The target was an octanoyltransferase from Actinomycetes, with the sequence: MLDVIRLGFSEPLPGGDRHREFGLPPGPVDYRAAWSLQRELHAEVVAGTRPDTLLLLEHQPVYTAGKLTRDQERPRDGAEVVDIDRGGKITWHGPQQLVGYPLVKLPIPIDVVGFVRDLERTIMAVCDAVGVRTVPVKGRSGVWVTPQDEAARKVCAIGMRVSKRATMHGFALNCANDLSWAQNVIPCGIDDAGVTSLSREAGRRIAVADVVDLAAEAMSELVAHRTGATRYDANGGHGRSIDSMERRDEEASG

The starting design was an 89-residue minibinder, with the sequence: MEEEFRKLLEENPKISREELKEKVIKRFKELGVKHEKVLDNLDAYLNIFLERVNLVDEEGEIEEDLKAAIISDLIYFYNKAMKLQKEEQ

Co-folded model of the target and the binder:
């Protein structure tokens, strides 16, 4: 029971006129406008006056700084940065990057890491459907490509906030977007891995239009399954995300 | 154990997330956890939970439902480590 709202995109998409419902122009969405909308819809989801909601969009070009961003990690050329209440550090959004903001209530018992890993799995399935093999990385969020004998490259960034048991922010999947933005920010700490896109990895253009339906369907399935799983976990059926995380890590090591 | 981990999370709400992770891992070792694989998995869990998800409200406090979930997960890691250590002796 996920309401999927397609806000604005750099290329025409079926069902992409719901931006009008919220007074937004067509096309890639201004970051601050989308952030205000997230806060409004999040409050309605928390209050129970709106179902679990997914915003799908592309942004106008912007850097955003999550709560862990250090001053030296900001863009070197003085480009504008929006400081936000997301976890993580600095990232970039722009045309041809598919952004998804799940505004969903987390089932009881709360399993935040499990939700992050479920998002990764969901996006990995989308990547696989367009011919790009991806993996999670232990101890890091996001969806990655790990070529033999090369450093991991991130194709989808994930960062979130959880407030009043409901999520905000989400994922940014690089489809056909420019990747030169990465040269303008300083890698720091455990995030020294590179970035890539579906188009770069596939050697052909894979646009947001090629994946948006897949993402909408996969996210709807994720939300439906978590609702059912919460019910069975009250009777001791499913393990915690830390059990699932260990199993995945062991399989990757093997 | 619940009170132990609750105190750990509540002791200094303005502590950096890296400092909190180090404090949690240090406390596990003080409590007798030696199992390297469980400690490695705990580190990975803490990297995701503390660094990639903003958990605090506008006053810098972790909401009670989230705090309870973290405590439950920490207890799970502790019990698993102690069980495996006993079995491997």
């Amino acid at each position: 029971m996920l309401d999927v709202i397609r806000l604005g995109f750099s290329e025409p998409l079926p069902g992409g006129d719901r931006h009008r419902e919220f007074g937004l122009p067509p096309g890639p969405v201004d970051y601050r406008a989308a952030w205000s909308l997230q806060r409004e819809l999040h409050a309605e989801v928390v209050a129970g006056t709106r179902p679990d909601t997914l915003l799908l969009l592309e942004h106008q070009p912007v850097y955003t700084a999550g709560k862990l961003t250090r001053d030296q990690e900001r863009p070197r050329d003085g480009a504008e940065v929006v400081d936000i209440d997301r976890g993580g550090k600095i990232t970039w959004h722009g045309p041809q990057q598919l952004v998804g903001y799940p505004l969903v209530k987390l089932p009881i018992p709360i399993d935040v890491v499990g939700f992050v890993r479920d998002l990764e799995r969901t996006i990995m399935a989308v990547c696989d459907a367009v011919g790009v093999r991806t993996v999670p990385v232990k101890g890091r969020s996001g969806v990655w490509v790990t070529p033999q004998d090369e450093a991991a490259r991130k194709v989808c960034a994930i960062g979130m906030r959880v407030s009043k048991r409901a999520t905000m922010h989400g994922f940014a999947l690089n489809c056909a977007n420019d990747l030169s933005w990465a040269q303008n920010v300083i890698p720091c700490g455990i995030d020294d891995a590179g970035v890539t896109s579906l188009s770069r990895e596939a050697g052909r253009r894979i646009a947001v239009a090629d994946v948006v339906d897949l993402a909408a369907e996969a996210m709807s399935e994720l939300v439906a399954h978590r609702t059912g799983a919460t019910r069975y976990d009250a009777n001791g059926g499913h393990g915690r995300s830390i059990d699932s995380m260990e199993r995945r890590d062991e399989e990757a090591s093997g | 154990m619940e009170e132990e981990f609750r105190k750990l999370l509540e002791e200094n709400p303005k502590i950096s997330r890296e400092e909190l992770k180090e404090k949690v891992i240090k406390r596990f070792k003080e409590l007798g956890v030696k199992h390297e694989k469980v400690l490695d998995n705990l580190d990975a869990y803490l990297n995701i939970f503390l660094e990639r998800v903003n958990l605090v409200d506008e006053e810098g406090e972790i909401e009670e439902d989230l705090k309870a979930a973290i405590i439950s997960d920490l207890i799970y890691f502790y019990n698993k480590a102690m069980k495996l250590q006993k079995e491997e002796q």

The site combined a hydrophobic patch (target Ile110, Val112, Val113, Val116), a loop from Lys138 to Ser141, a strand from Ile158 to Ser163, and a helix bearing Ile242, Asp243 and Glu246. The binder met it mainly with helices 3 and 4 and the loop between them. Every structure and binding outcome described here was computed, and none was measured.

The first step was p.Ser72Met, in binder helix 4, where the serine only grazed target Arg240. According to the structural model, the mutation left binding essentially unaffected. Methionine lay against target Pro109 and Arg240, while binder Tyr76 lost its packing with target Asp243, so gain and loss may have cancelled. The starting design was retained.

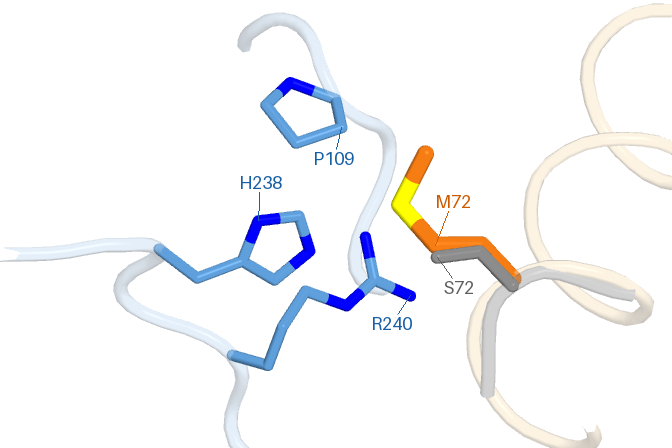
The p.Ser72Met mutation, with the old side chain gray, the new one orange, and target Pro109, His238 and Arg240 blue. Each close-up shows one of several predicted models, with close polar atoms joined by dashes; only those that persist from model to model count as bonds in the text.

Step 2 was p.Arg17Leu/p.Ser72Tyr. Binder Arg17, in helix 2, had rested on target Leu68, and Ser72 had brushed target Arg240. Edited this way, the binder was expected to bind about as strongly. Leucine found no stable partner, but tyrosine packed against Arg240. Binder Asp65 gained a salt bridge to target Arg165, while binder Asp73 approached the like-charged target Asp111. These effects apparently balanced, and neither mutation was kept.

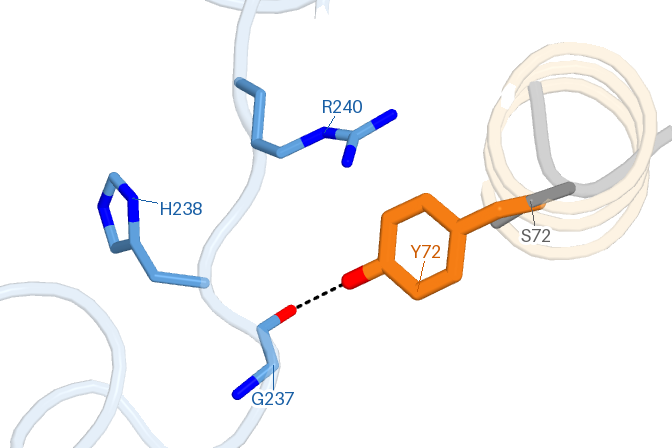
The p.Ser72Tyr mutation beside target Gly237, His238 and Arg240.

Step 3 was p.Val53Arg/p.Ala69Phe. Val53, in the binder's connecting loop, had nestled among target Val112, Met160 and Val162, and Ala69, in helix 4, had touched target Ile110. The pair amounted to a large downgrade in predicted binding and was discarded. The variant could not be placed reliably on the target. A charge among hydrophobic groups or a ring in a methyl-sized space could each have been responsible.

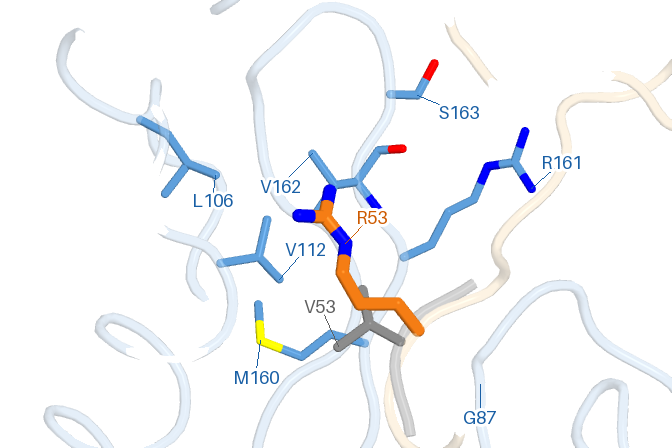
The p.Val53Arg mutation, overlaid on the earlier pose, near target Val112, Met160 and Val162.

Step 4, p.Phe28Met, altered a binder helix 2 residue that had no lasting target contact. The predicted verdict was no real gain and no real loss. Methionine also stayed clear of the target, which probably explained the indifference, although binder Lys37 stopped packing against target Glu250. The mutation was not adopted.

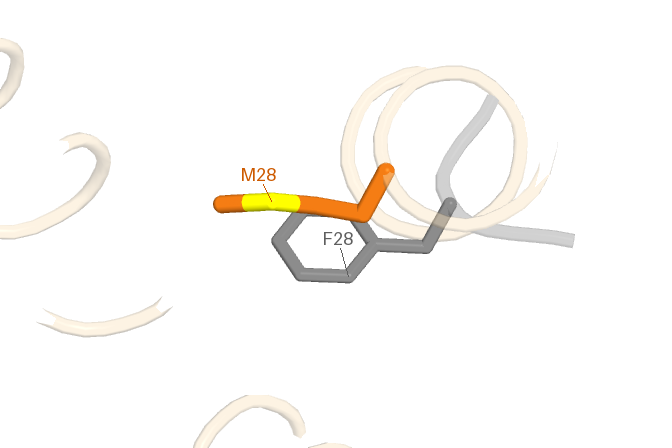
The p.Phe28Met mutation, with no target residue near enough to draw.

Step 5 was p.Glu63Tyr/p.Tyr76His. Binder loop residue Glu63 had hydrogen-bonded to target Ser163 and the Lys164 backbone. Tyr76, in helix 4, had lain against target Ile242 and Asp243, hydrogen-bonding to the latter. In the model, the pair greatly decreased binding, and it was rejected. Tyr63 kept the Ser163 bond but merely leaned on Lys164, and the shorter His76 retained only Ile242. Either lost hydrogen bond might have mattered, but their effects could not be separated.

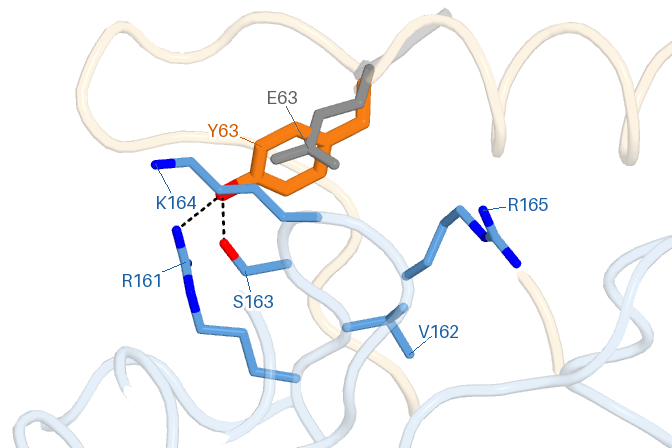
The p.Glu63Tyr mutation alongside target Arg161 through Arg165.

Step 6 was p.Arg52Lys, at the end of binder helix 3. Arginine had packed against target Ser141 and formed a backbone hydrogen bond with target Met160. With lysine, the binder was predicted to bind about as strongly. Both contacts survived, suggesting that neither needed arginine's guanidinium group. The new amine lay near the like-charged target Lys154, and binder Val53 and Lys37 lost some packing, without evident net cost. Arginine stayed.

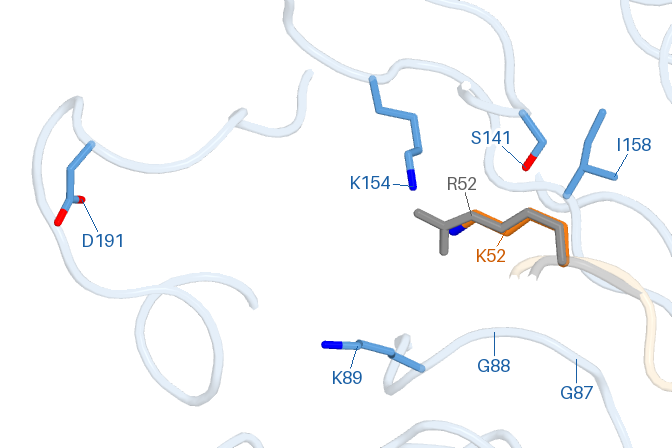
The p.Arg52Lys mutation near target Ser141, Lys154 and Ile158.

Step 7, p.Asp57Glu, lengthened a binder loop residue that had only skimmed target Arg161. The computed result was a severe downgrade to binding, and the mutation was dropped. No dependable bound arrangement emerged. The aspartate's slight contact did not explain why an added methylene cost so much.

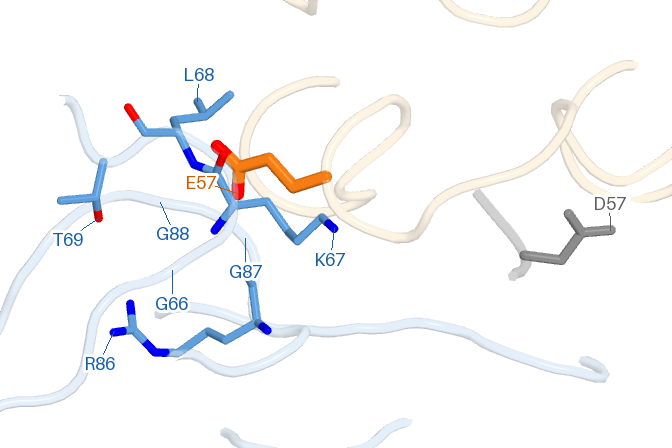
The p.Asp57Glu mutation, overlaid on the earlier pose, near target Lys67, Leu68 and Arg86.

Step 8 was p.Ile48Lys/p.Glu51Ala, both in binder helix 3. Ile48 had fitted between target Val113, Val116 and Arg117 and the loop segment Gly139 to Ser141. Glu51 had touched target Leu68 and bonded, backbone to backbone, with target Gly88. This variant was one to drop, with far worse predicted binding. Its position on the target was too uncertain to assign contacts. Lysine plausibly suited neither the valines nor the nearby arginines, although the alanine may have contributed.

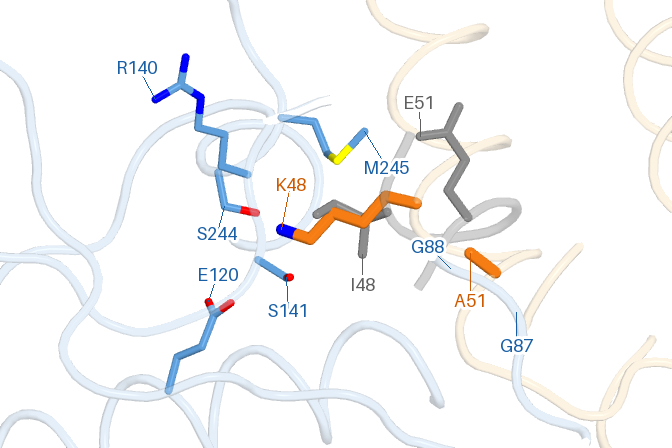
The p.Ile48Lys/p.Glu51Ala mutations with target Gly88, Glu120, Arg140 and Ser141.

Step 9 was p.Ser16Asp/p.Arg52His. Binder loop residue Ser16 had no persistent target contact, whereas Arg52 had met target Ser141 and the Met160 backbone. So edited, the binder was expected to bind more strongly, and it became the best design so far. His52 preserved those contacts and added a hydrogen bond to Ser141, while Asp16 remained off the interface. Packing was lost between binder Val53 and target Val162, and between binder Tyr76 and target Asp243. The compact imidazole's new bond was a plausible source of the gain, but neither mutation was tested alone.

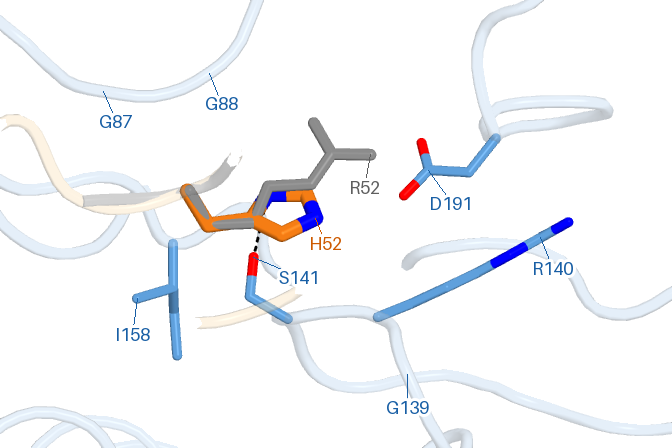
The p.Arg52His mutation near target Gly139, Arg140, Ser141 and Ile158.

Step 10 added p.Lys67Phe to that design, at a binder helix 4 position with no regular target contact. According to the model, binding increased, and the mutation was carried forward. Phenylalanine made no steady contact either, but the binder shifted on the site. Binder Glu51 exchanged its backbone bond with target Gly88 for a hydrogen bond to Ser141. Binder His52 gave up packing with Ser141 and its backbone-to-backbone bond with Met160, and settled against target Val116 and Ile158. The benefit was presumably indirect, perhaps through altered packing within the binder.

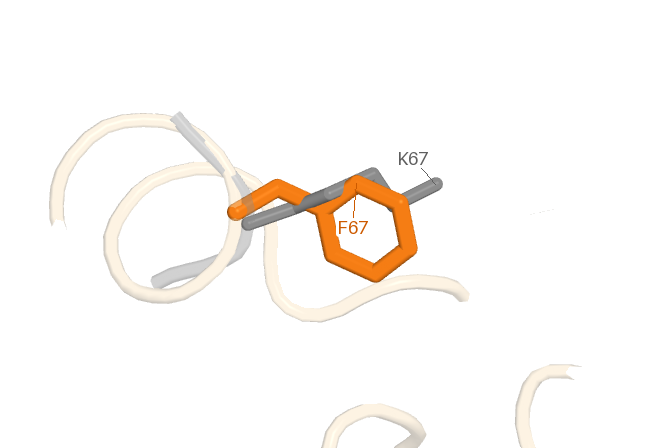
The p.Lys67Phe mutation, with no target residue within drawing distance.

Step 11 was p.Leu66Tyr, in binder helix 4, where leucine had rested on target Ile110 and Val162. Against the best design so far, this was a predicted downgrade, and it was not kept. Tyrosine retained both partners and hydrogen-bonded to the target Arg165 backbone, and binder Tyr45 reached target Met245. However, binder Phe49 and Val53 lost their packing with target Val112 and Val162, respectively. The larger ring may have disturbed the surrounding fit more than the new contacts could repay.

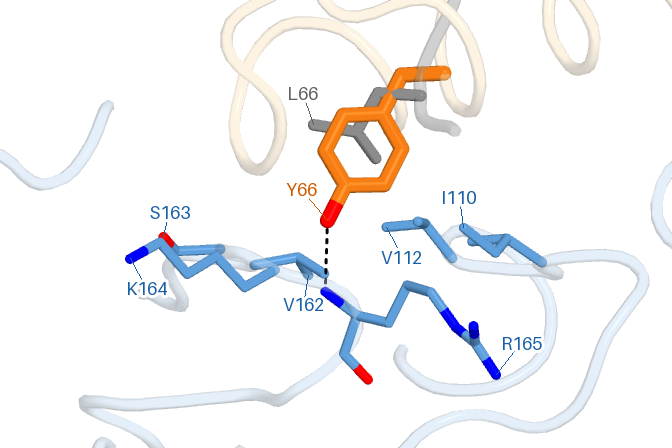
The p.Leu66Tyr mutation among target Ile110, Val112, Val162 and Arg165.

Step 12 was p.Ile48Leu/p.His52Tyr. Binder Ile48 had still spanned the target's Val113 helix and Gly139 loop. His52 had packed against target Val116 and Ile158 to Met160, with hydrogen bonds to Ser141 and the Met160 and Val162 backbones. The verdict was to drop the variant, since modelled binding was far worse. Leu48 gained target Met245 but lost Val116, Arg117 and Ser141. Tyr52 gained target Val112 but lost Ile158, Gly159 and the Met160 bond, and binder Asn47 left target Gly139. Side-chain shape seemed to matter here, though the loss could not be assigned to either mutation.

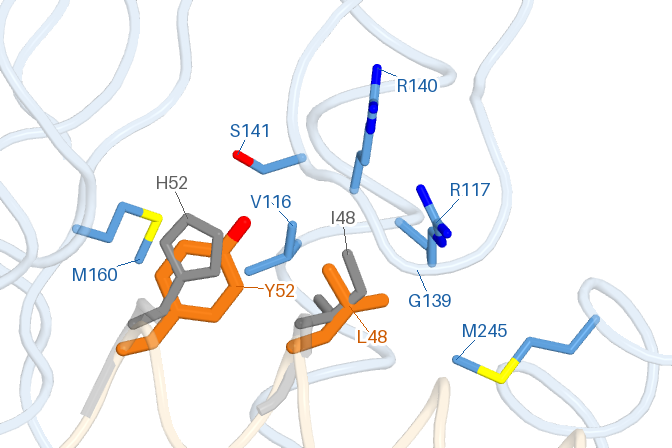
The p.Ile48Leu/p.His52Tyr mutations with target Val116, Arg117, Ser141, Met160 and Met245.

Step 13 was p.Asp40Glu, in binder helix 3. In the best design so far, this aspartate scarcely reached target Lys138. With glutamate, the binder was predicted to bind about as strongly. The longer side chain lay against Lys138 and formed a salt bridge, which perhaps earned little because water competes for such charges. The mutation was left out.

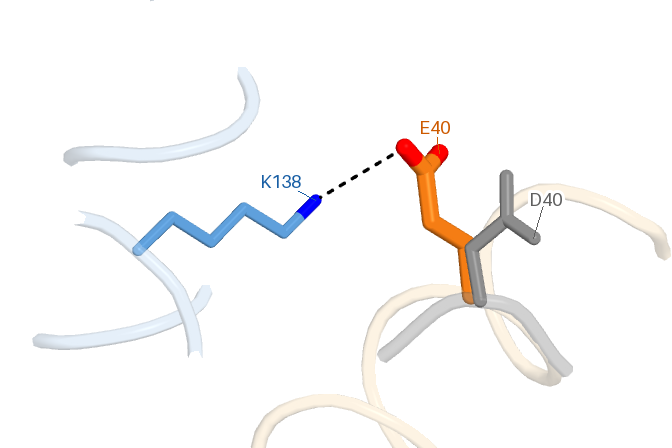
The p.Asp40Glu mutation beside target Lys138.

Step 14 was p.Glu58Leu/p.Leu66Phe. Binder loop residue Glu58 had formed a salt bridge with target Arg161 while lying near the like-charged target Asp85, and Leu66 had contacted target Ile110 and Val162. The pair ranked as a downgrade in computed binding and was rejected. Leu58 hardly met Arg161, while Phe66 kept leucine's partners. Binder His52 lost its backbone bond to Val162, Val53 its packing there, and Glu63 its bond to target Ser163. As with tyrosine, a ring at position 66 may have crowded the target strand, though the missing salt bridge could also have counted.

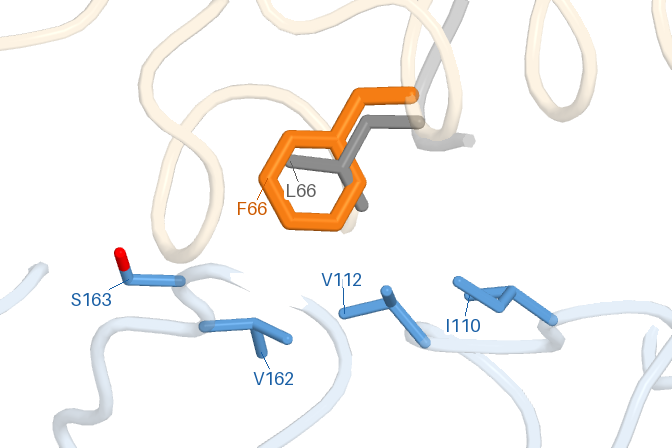
The p.Leu66Phe mutation among target Ile110, Val112, Val162 and Ser163.

The best design overall carried p.Ser16Asp/p.Arg52His/p.Lys67Phe. Its predicted binding was far better than the starting design's, and its interface was modelled with confidence. Its sequence was: MEEEFRKLLEENPKIDREELKEKVIKRFKELGVKHEKVLDNLDAYLNIFLEHVNLVDEEGEIEEDLFAAIISDLIYFYNKAMKLQKEEQ

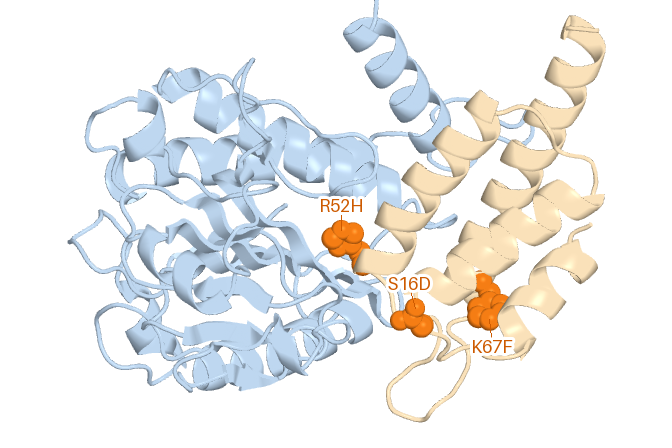
The final complex, with the target pale blue, the binder pale orange and the mutated side chains as orange spheres.

The predictions favored a close-fitting hydrophobic center: binder Tyr45, Ile48, Phe49 and Val53 on the target's valines, with aliphatic Leu66 and small Ala69 against target Ile110. They also favored designs with a compact, hydrogen-bonding histidine at binder position 52, between target Ser141 and the strand, and phenylalanine at position 67, off the interface. Around this center, binder Glu58, Glu63, Tyr76 and Lys80 supplied polar partners for target Arg161, Ser163, Asp243 and Glu246, respectively. Extra contacts from binder positions 40 and 72 brought no predicted benefit. The predictions argued against tyrosine at 66 and glutamate at 57. On the weaker evidence of paired mutations, they also discouraged positive charge at 48 or 53, leucine at 48, tyrosine at 52, phenylalanine at 66 or 69, and giving up the polar contacts of positions 58, 63 and 76.